Mutating a helical minibinder against a DUF4365 protein

The target was a bacterial protein containing a DUF4365 domain, and the sequence used may cover just one domain of it.

Target sequence: MIDFIKSELKTFDLELTSKQNGREGVDFLIGDNQLYLKSIDLDTTQRSIKIAKQDLGELRDKLFVALILIIDKEPKVVYLIPSKNLSQSDSNIFIENNVSLMPSLSNWEIKVSSNTIQELIKYALENMTDKLKS

Starting binder, 80 residues: MSVEEIAELLREITEELKEKLEKYPGKMSNEEISEMAKEVLKYFEKRNERLSKFIKGKYGREFFFMVVVLIKIILSEKSQ

The two are predicted to dock like this:
């Protein structure tokens, strides 16, 4: 997974590095930008990911969710989603789940469907390079 | 191709895939899915010279897998 993203970023002259004191396999850097990695395994019934609000922290310009789609046990597609886009209220893709009785379970959700995934093309790596370059 | 042109094309591909997958009531192997993705892309390539050039460029592999993703999602939704 990490080698896949690192290789894909290299085609755009971008370097993926580990975040000091970050969560292994999850927290990375591209220059000043922080990435939070999650995957969907399309060989399972999984069609969404959930990210605890406490794990992501404040939604901000220099924070992105890297959503990786896995086919046949291999990463094939990556989307870089600005964390600020997770709070869009009218999105069928980005869902906010608040769990008032257990706030530690509150999360940001990214859901894929056949009618909405086409909108993720703007987050494809080749379309996000300008936002990552400092 | 612009991001909006690619998204619009993917919506057209999605509709074609939904039509083709209507007759597949069960599971498809990854090999069958790959063949359908190739068949559908070939159909659209013949109709769209800009797509043909885009697929033959350095992003063609990614576009192929986006179509494979679409097929897997449609099949998942259909088998509810």
């Amino acid at each position: 997974m990490i080698d896949f993203i690192k290789s894909e970023l290299k085609t755009f002259d971008l370097e993926l590095t580990s975040k000091q004191n970050g969560r292994e396999g999850v927290d990375f850097l591209i220059g000043d930008n922080q990435l939070y990695l999650k995957s969907i395994d399309l060989d399972t019934t999984q069609r969404s990911i959930k990210i605890a609000k406490q794990d992501l922290g404040e939604l901000r310009d220099k924070l992105f969710v890297a959503l990786i789609l896995i086919i046949d046990k291999e990463p094939k597609v990556v989307y870089l989603i600005p964390s600020k886009n997770l709070s869009q209220s009218d999105s069928n893709i980005f869902i906010e789940n608040n769990v008032s009785l257990m706030p530690s379970l509150s999360n940001w959700e990214i859901k894929v469907s056949s009618n909405t995934i086409q909108e993720l093309i703007k987050y494809a790596l080749e379309n996000m390079t300008d936002k990552l370059k400092s | 191709m612009s991001v909006e042109e690619i998204a619009e094309l993917l919506r057209e591909i999605t509709e074609e895939l939904k039509e083709k997958l209507e007759k597949y009531p069960g599971k498809m192997s990854n090999e069958e899915i790959s063949e359908m993705a190739k068949e559908v892309l070939k159909y659209f390539e013949k109709r769209n010279e800009r797509l043909s050039k885009f697929i033959k460029g350095k992003y063609g592999r990614e576009f192929f897998f986006m179509v494979v993703v679409l097929i897997k999602i449609i099949l998942s939704e259909k088998s509810q």

The site took in a stretch of the target running from the V112 loop through the I117 helix to N127, with strand residues such as L69, I71 and Y79 and the loop around D43 nearby. The binder faced it mainly with helices 1 and 4. All structures and outcomes here were computed, and none was confirmed by experiment. Each trial mutated the best design so far and was compared with it.

Trial 1. Y59K changed a tyrosine in binder helix 4 that rested against target F12 and E126. Predicted binding was improved, and the mutation was kept. The lysine formed a salt bridge with E126, while elsewhere binder N30 and K72 gained contacts with target D43. A positive charge probably suited this acidic spot better than an aromatic ring.

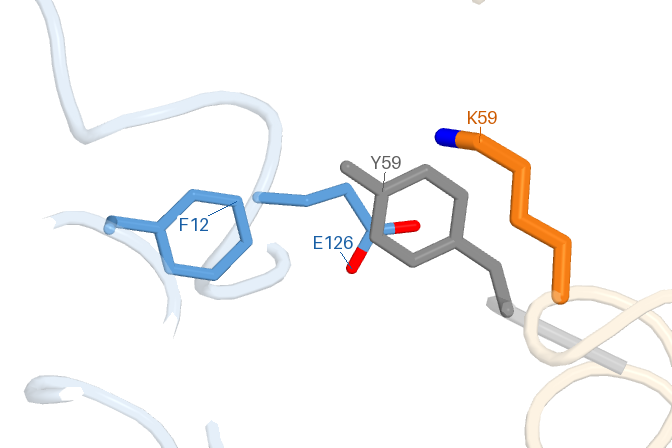
Y59K beside target F12 and E126, with the old side chain in gray, the new one in orange and target residues in blue. These views use one predicted model apiece and draw its polar contacts as dashes; only those that persist from model to model count as bonds in the text.

Trial 2. N30Q lengthened an amide in binder helix 2 that hydrogen-bonded to target D43 and D72. The variant was a far poorer predicted binder and was dropped. Glutamine held on to D72 but not D43, and binder K72 lost its packing against target L42 and D43. The extra carbon may have disturbed a closely fitted corner.

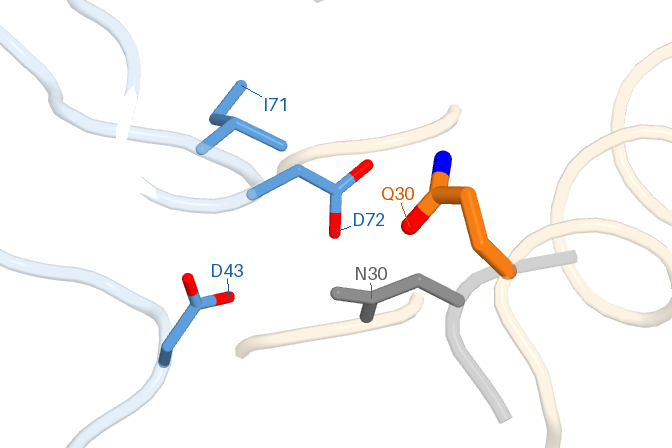
N30Q with target D43, I71 and D72.

Trial 3. K18H and K58S came together. K18, in binder helix 1, hydrogen-bonded to target S114 and N115, while the loop residue K58 had no lasting contact. Predicted binding was essentially unchanged, so neither was kept. Histidine reached only S114, and binder K59 lost its salt bridge to target E126, suggesting that neither missing interaction was essential.

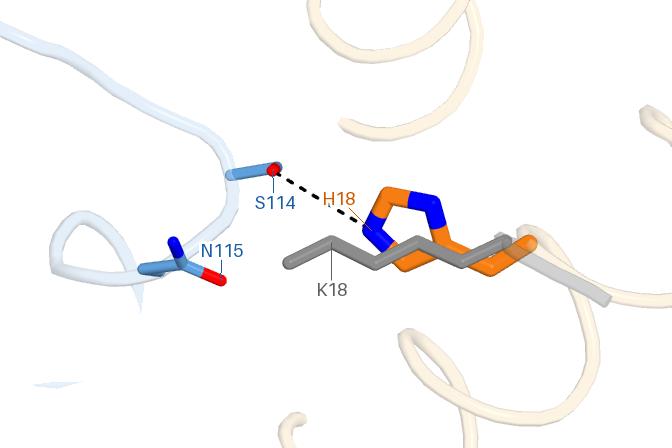
K18H with target S114 and N115.

Trial 4. I73Y and I74S altered neighbours in binder helix 4. I73 lay against target V112, S113 and S114, whereas I74 only grazed S114. The pair ranked far worse and was discarded. The variant could not be placed reliably on the target. Tyrosine may have been too bulky, or serine may have weakened the binder's own packing, but the trial could not separate the two.

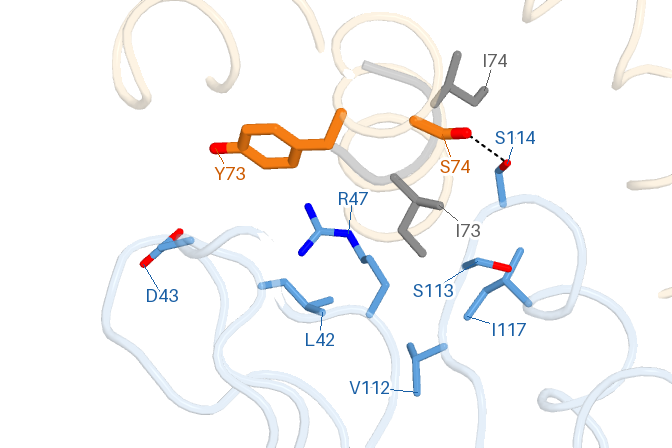
I73Y and I74S near target L42, D43, R47, V112 to S114 and I117.

Trial 5. E77P replaced a glutamate near the end of binder helix 4 that hydrogen-bonded to target S114, including its backbone. Predicted affinity fell sharply, and the glutamate stayed. No dependable binding arrangement emerged. Proline cannot make those side-chain hydrogen bonds and tends to disrupt helices, either of which could explain the loss.

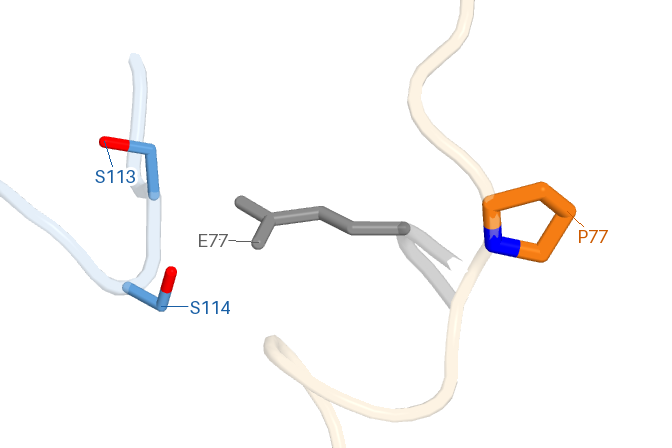
E77P, laid onto the earlier design's pose, with target S113 and S114.

Trial 6. E77D shortened the same binder side chain, the partner of target S114, while preserving its charge. It too ranked far worse and was dropped. Aspartate still hydrogen-bonded to S114 but lost the backbone bond, and binder T14 and K18 also lost contacts with that serine. The position apparently needed glutamate's reach, since charge alone did not suffice.

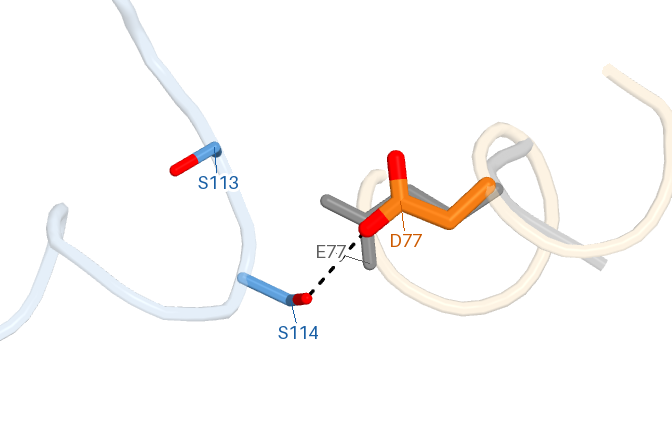
E77D with target S113 and S114.

Trial 7. R11V and E77R changed both the binder helix 1 arginine lying against target Q118 and the glutamate bonded to target S114. Predicted binding was greatly reduced, and both were discarded. The complex had no trustworthy pose. Arginine cannot accept hydrogen bonds as glutamate does, which fits the other results at position 77, although R11V may have contributed.

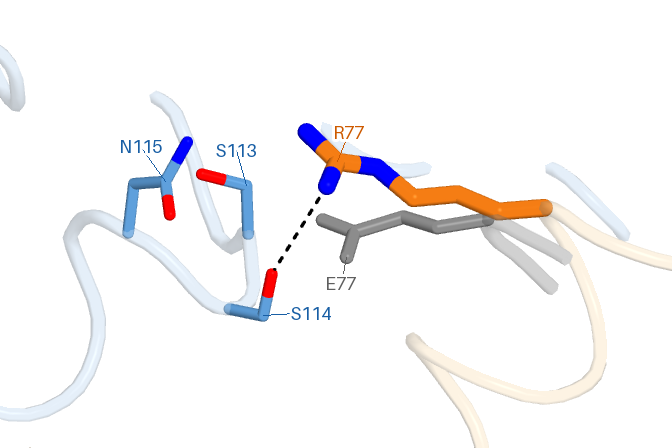
E77R with target S113, S114 and N115.

Trial 8. K18R swapped one positive side chain for another where binder helix 1 hydrogen-bonded to target S114 and N115. The ranking hardly moved, and lysine remained. Arginine bonded to the same partners. Together with the histidine variant, this suggested a position tolerant of different hydrogen-bond donors.

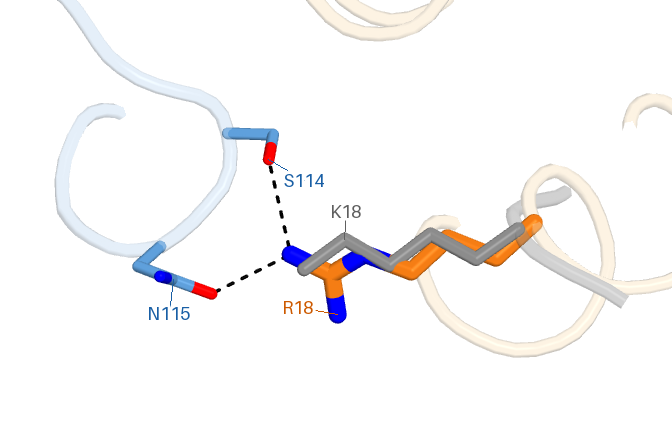
K18R with target S114 and N115.

Trial 9. L10T and K72W were tried together. L10, in binder helix 1, touched target Q118. K72, in helix 4, lay along target L42, D43 and I71 and formed a salt bridge with D43. Predicted affinity fell steeply, and neither was kept. Threonine still touched Q118, but tryptophan retained only I71, and binder N30 lost its bond to D43. Losing the charge pairing was a plausible cause, though a smaller, more polar residue at position 10 could also have hurt.

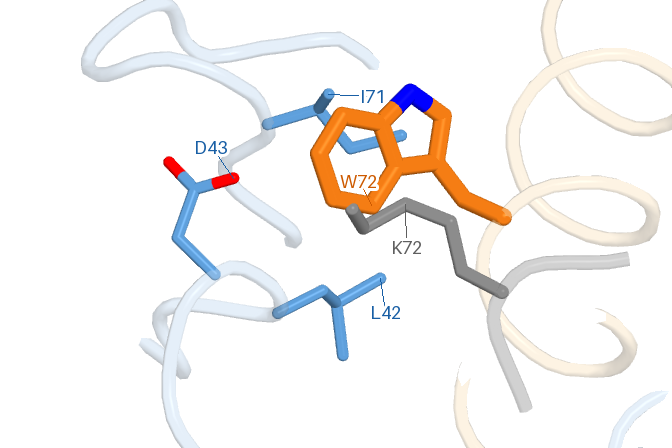
K72W with target L42, D43 and I71.

Trial 10. I6A and L10V trimmed hydrophobic side chains in binder helix 1 that sat against target I121 and Q118, respectively. The result was a much poorer predicted binder, so it was set aside. Alanine scarcely reached I121. Valine touched both Q118 and I121, but binder T14 lost its hydrogen bond to Q118. Together, the smaller residues probably left the helices less snugly fitted.

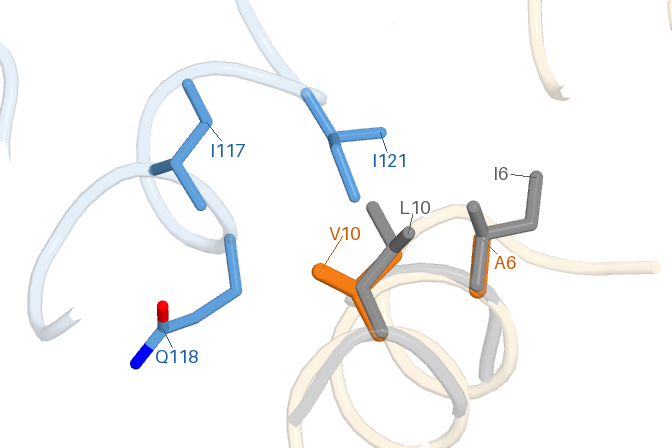
L10V and I6A with target I117, Q118 and I121.

Trial 11. E62G and I73L both fell in binder helix 4. E62 sat near the similarly negative target residues E8 and E126, and I73 rested on target V112 to S114. Predicted affinity rose, and both mutations were carried forward. Glycine barely met E126, while leucine contacted S113, S114 and I117. Binder F63 gained packing against target I121, and binder K59 traded its salt bridge for a hydrogen bond to target N127. Relief of charge repulsion or a better aliphatic fit could explain the gain, but neither mutation was tested alone.

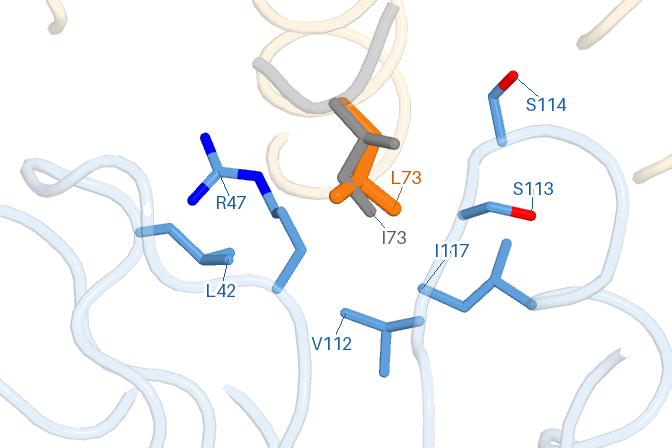
I73L with target L42, R47, V112 to S114 and I117.

Trial 12. A7V and R11K were made in binder helix 1. A7 only brushed target Q118 and I121, while R11 lay against Q118 and formed a salt bridge with target E119. Predicted binding stayed about level, and neither was adopted. Valine packed against Q118, and lysine preserved arginine's contacts. The added packing seemed to bring little net benefit.

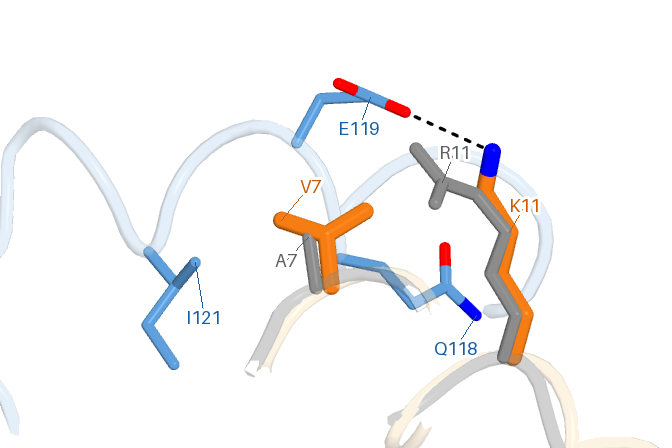
R11K and A7V with target Q118, E119 and I121.

Trial 13. S34E put a negative charge in binder helix 2, where serine had no persistent target contact. The variant ranked about the same and was not kept. Glutamate made only glancing contact with target K76, probably too little to matter.

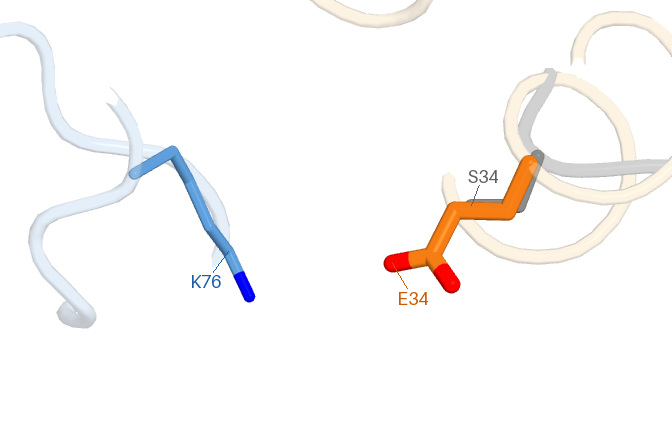
S34E with target K76.

Trial 14. V3I enlarged a residue at the start of binder helix 1 that touched target K122 and N127. Predicted affinity held steady, so valine stayed. Isoleucine retained K122 but not N127. This edge of the interface seemed to accept either branched side chain.

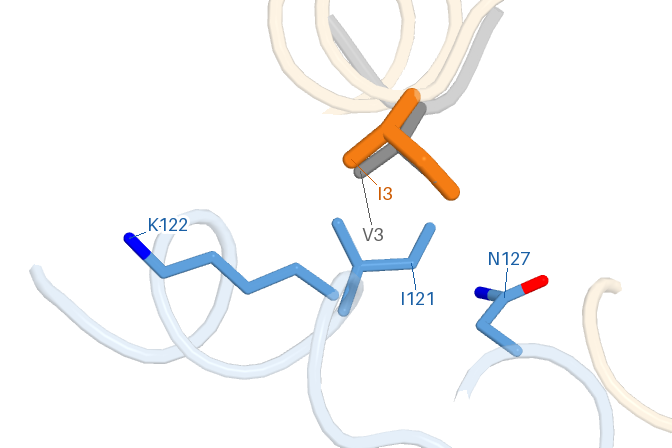
V3I with target I121, K122 and N127.

Trial 15. M66Q placed an amide in binder helix 4, where methionine nestled against target V77, Y79 and I121. This was a better predicted binder, and it became the best design so far. Glutamine preserved that packing and added a hydrogen bond to Y79, while binder A7 and L10 made new contacts with the target helix. Being similar in length to methionine, it probably filled the same space while offering the tyrosine a polar partner.

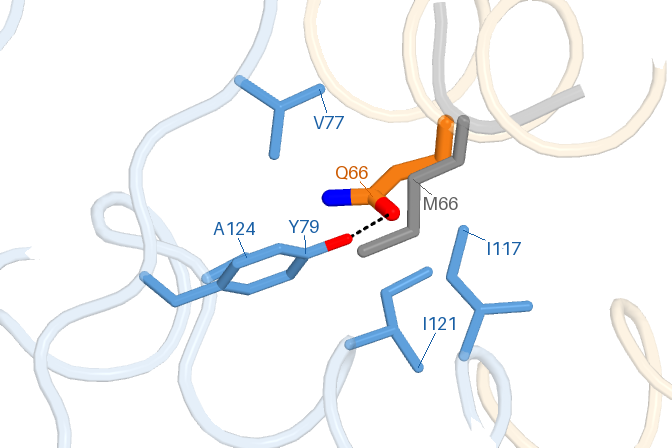
M66Q with target V77, Y79, I117, I121 and A124.

Trial 16. F65M exchanged a ring in binder helix 4, which leaned on target K76, for a flexible chain. Predicted binding showed no real change, and phenylalanine remained. Methionine also lay against K76, suggesting that this contact did not require an aromatic residue.

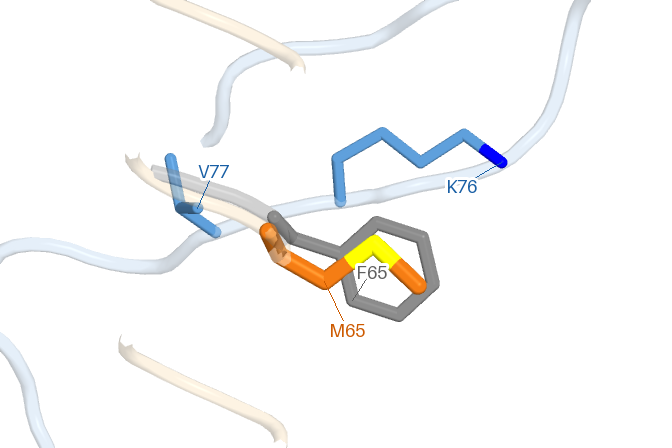
F65M with target K76 and V77.

Trial 17. R11K was now tried alone. The binder's arginine touched target Q118 and paired with E119, but also sat near the positive K122. The design ranked much as before, and arginine was retained. Lysine barely reached Q118, with neither the salt bridge nor the close approach to K122. Those effects may have cancelled, or both may have been minor.

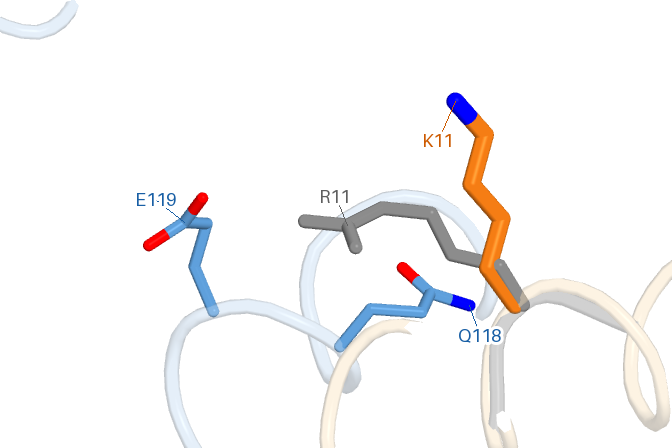
R11K with target Q118 and E119.

Trial 18. S34E was repeated on the design carrying Q66, where binder S34 still had no regular target partner. Predicted binding was unchanged, and the mutation was again left out. This time glutamate formed a salt bridge with target K76. Such pairs can be worth little when water competes for both charges, which may have applied here.

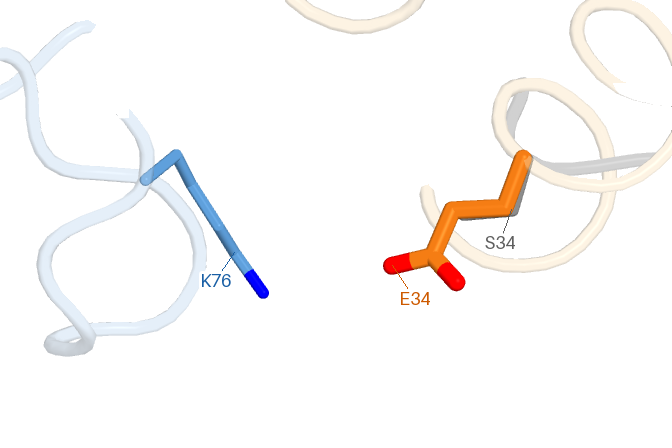
S34E with target K76.

Trial 19. S79D added a negative charge at the end of binder helix 4, where serine did not consistently touch the target. Predicted affinity was about the same, and serine stayed. Aspartate found no partner either, so it was probably too remote to matter.

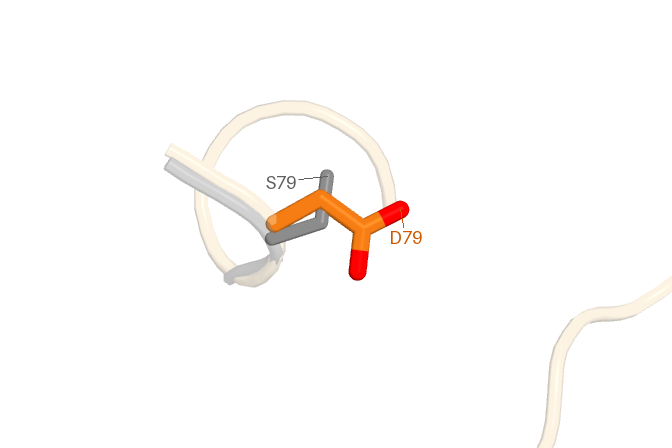
Close-up of S79D, with no target residue near enough to be drawn.

The best design overall came from trial 15 and carried Y59K, E62G, M66Q and I73L. It ranked far better than the start, with a confidently predicted interface.

Final sequence: MSVEEIAELLREITEELKEKLEKYPGKMSNEEISEMAKEVLKYFEKRNERLSKFIKGKKGRGFFFQVVVLIKLILSEKSQ

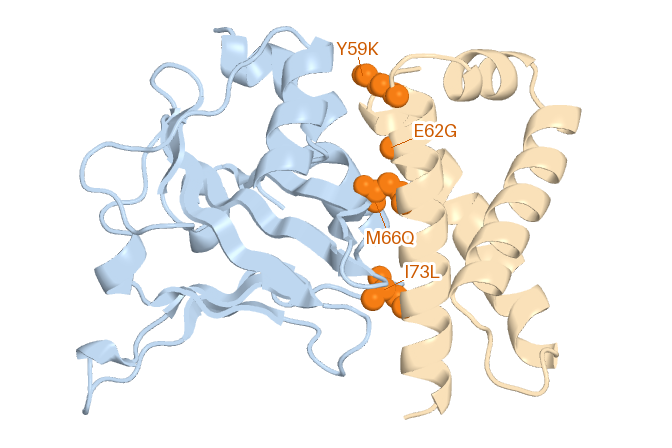
The final complex, with the target in pale blue, the binder in pale orange and side chains that differ from the start as orange spheres.

The predictions favor a binder that combines hydrophobic packing with polar side chains of the right length. The clearest preferences are glutamate at binder position 77, reaching the backbone of target S114; asparagine at 30, beside target D43 and D72; and glutamine at 66, packing among target V77, Y79 and I121 while hydrogen-bonding to Y79. Lysine at 59 is favored over tyrosine near target E126 and N127, though its salt bridge appears dispensable.

Paired mutations give less certain support for keeping the binder's I6 and L10 against the target helix, K72 opposite target D43, and an aliphatic residue at 73 against the target's S114 loop, together with no negative charge at 62. Binder positions 3, 11, 18, 34, 65 and 79 accepted the substitutions noted above without predicted gain, apart from R11V, which was never isolated. The predictions argue against replacing binder E77, lengthening N30, shrinking I6 and L10 together, and probably against large aromatic residues at 72 or 73.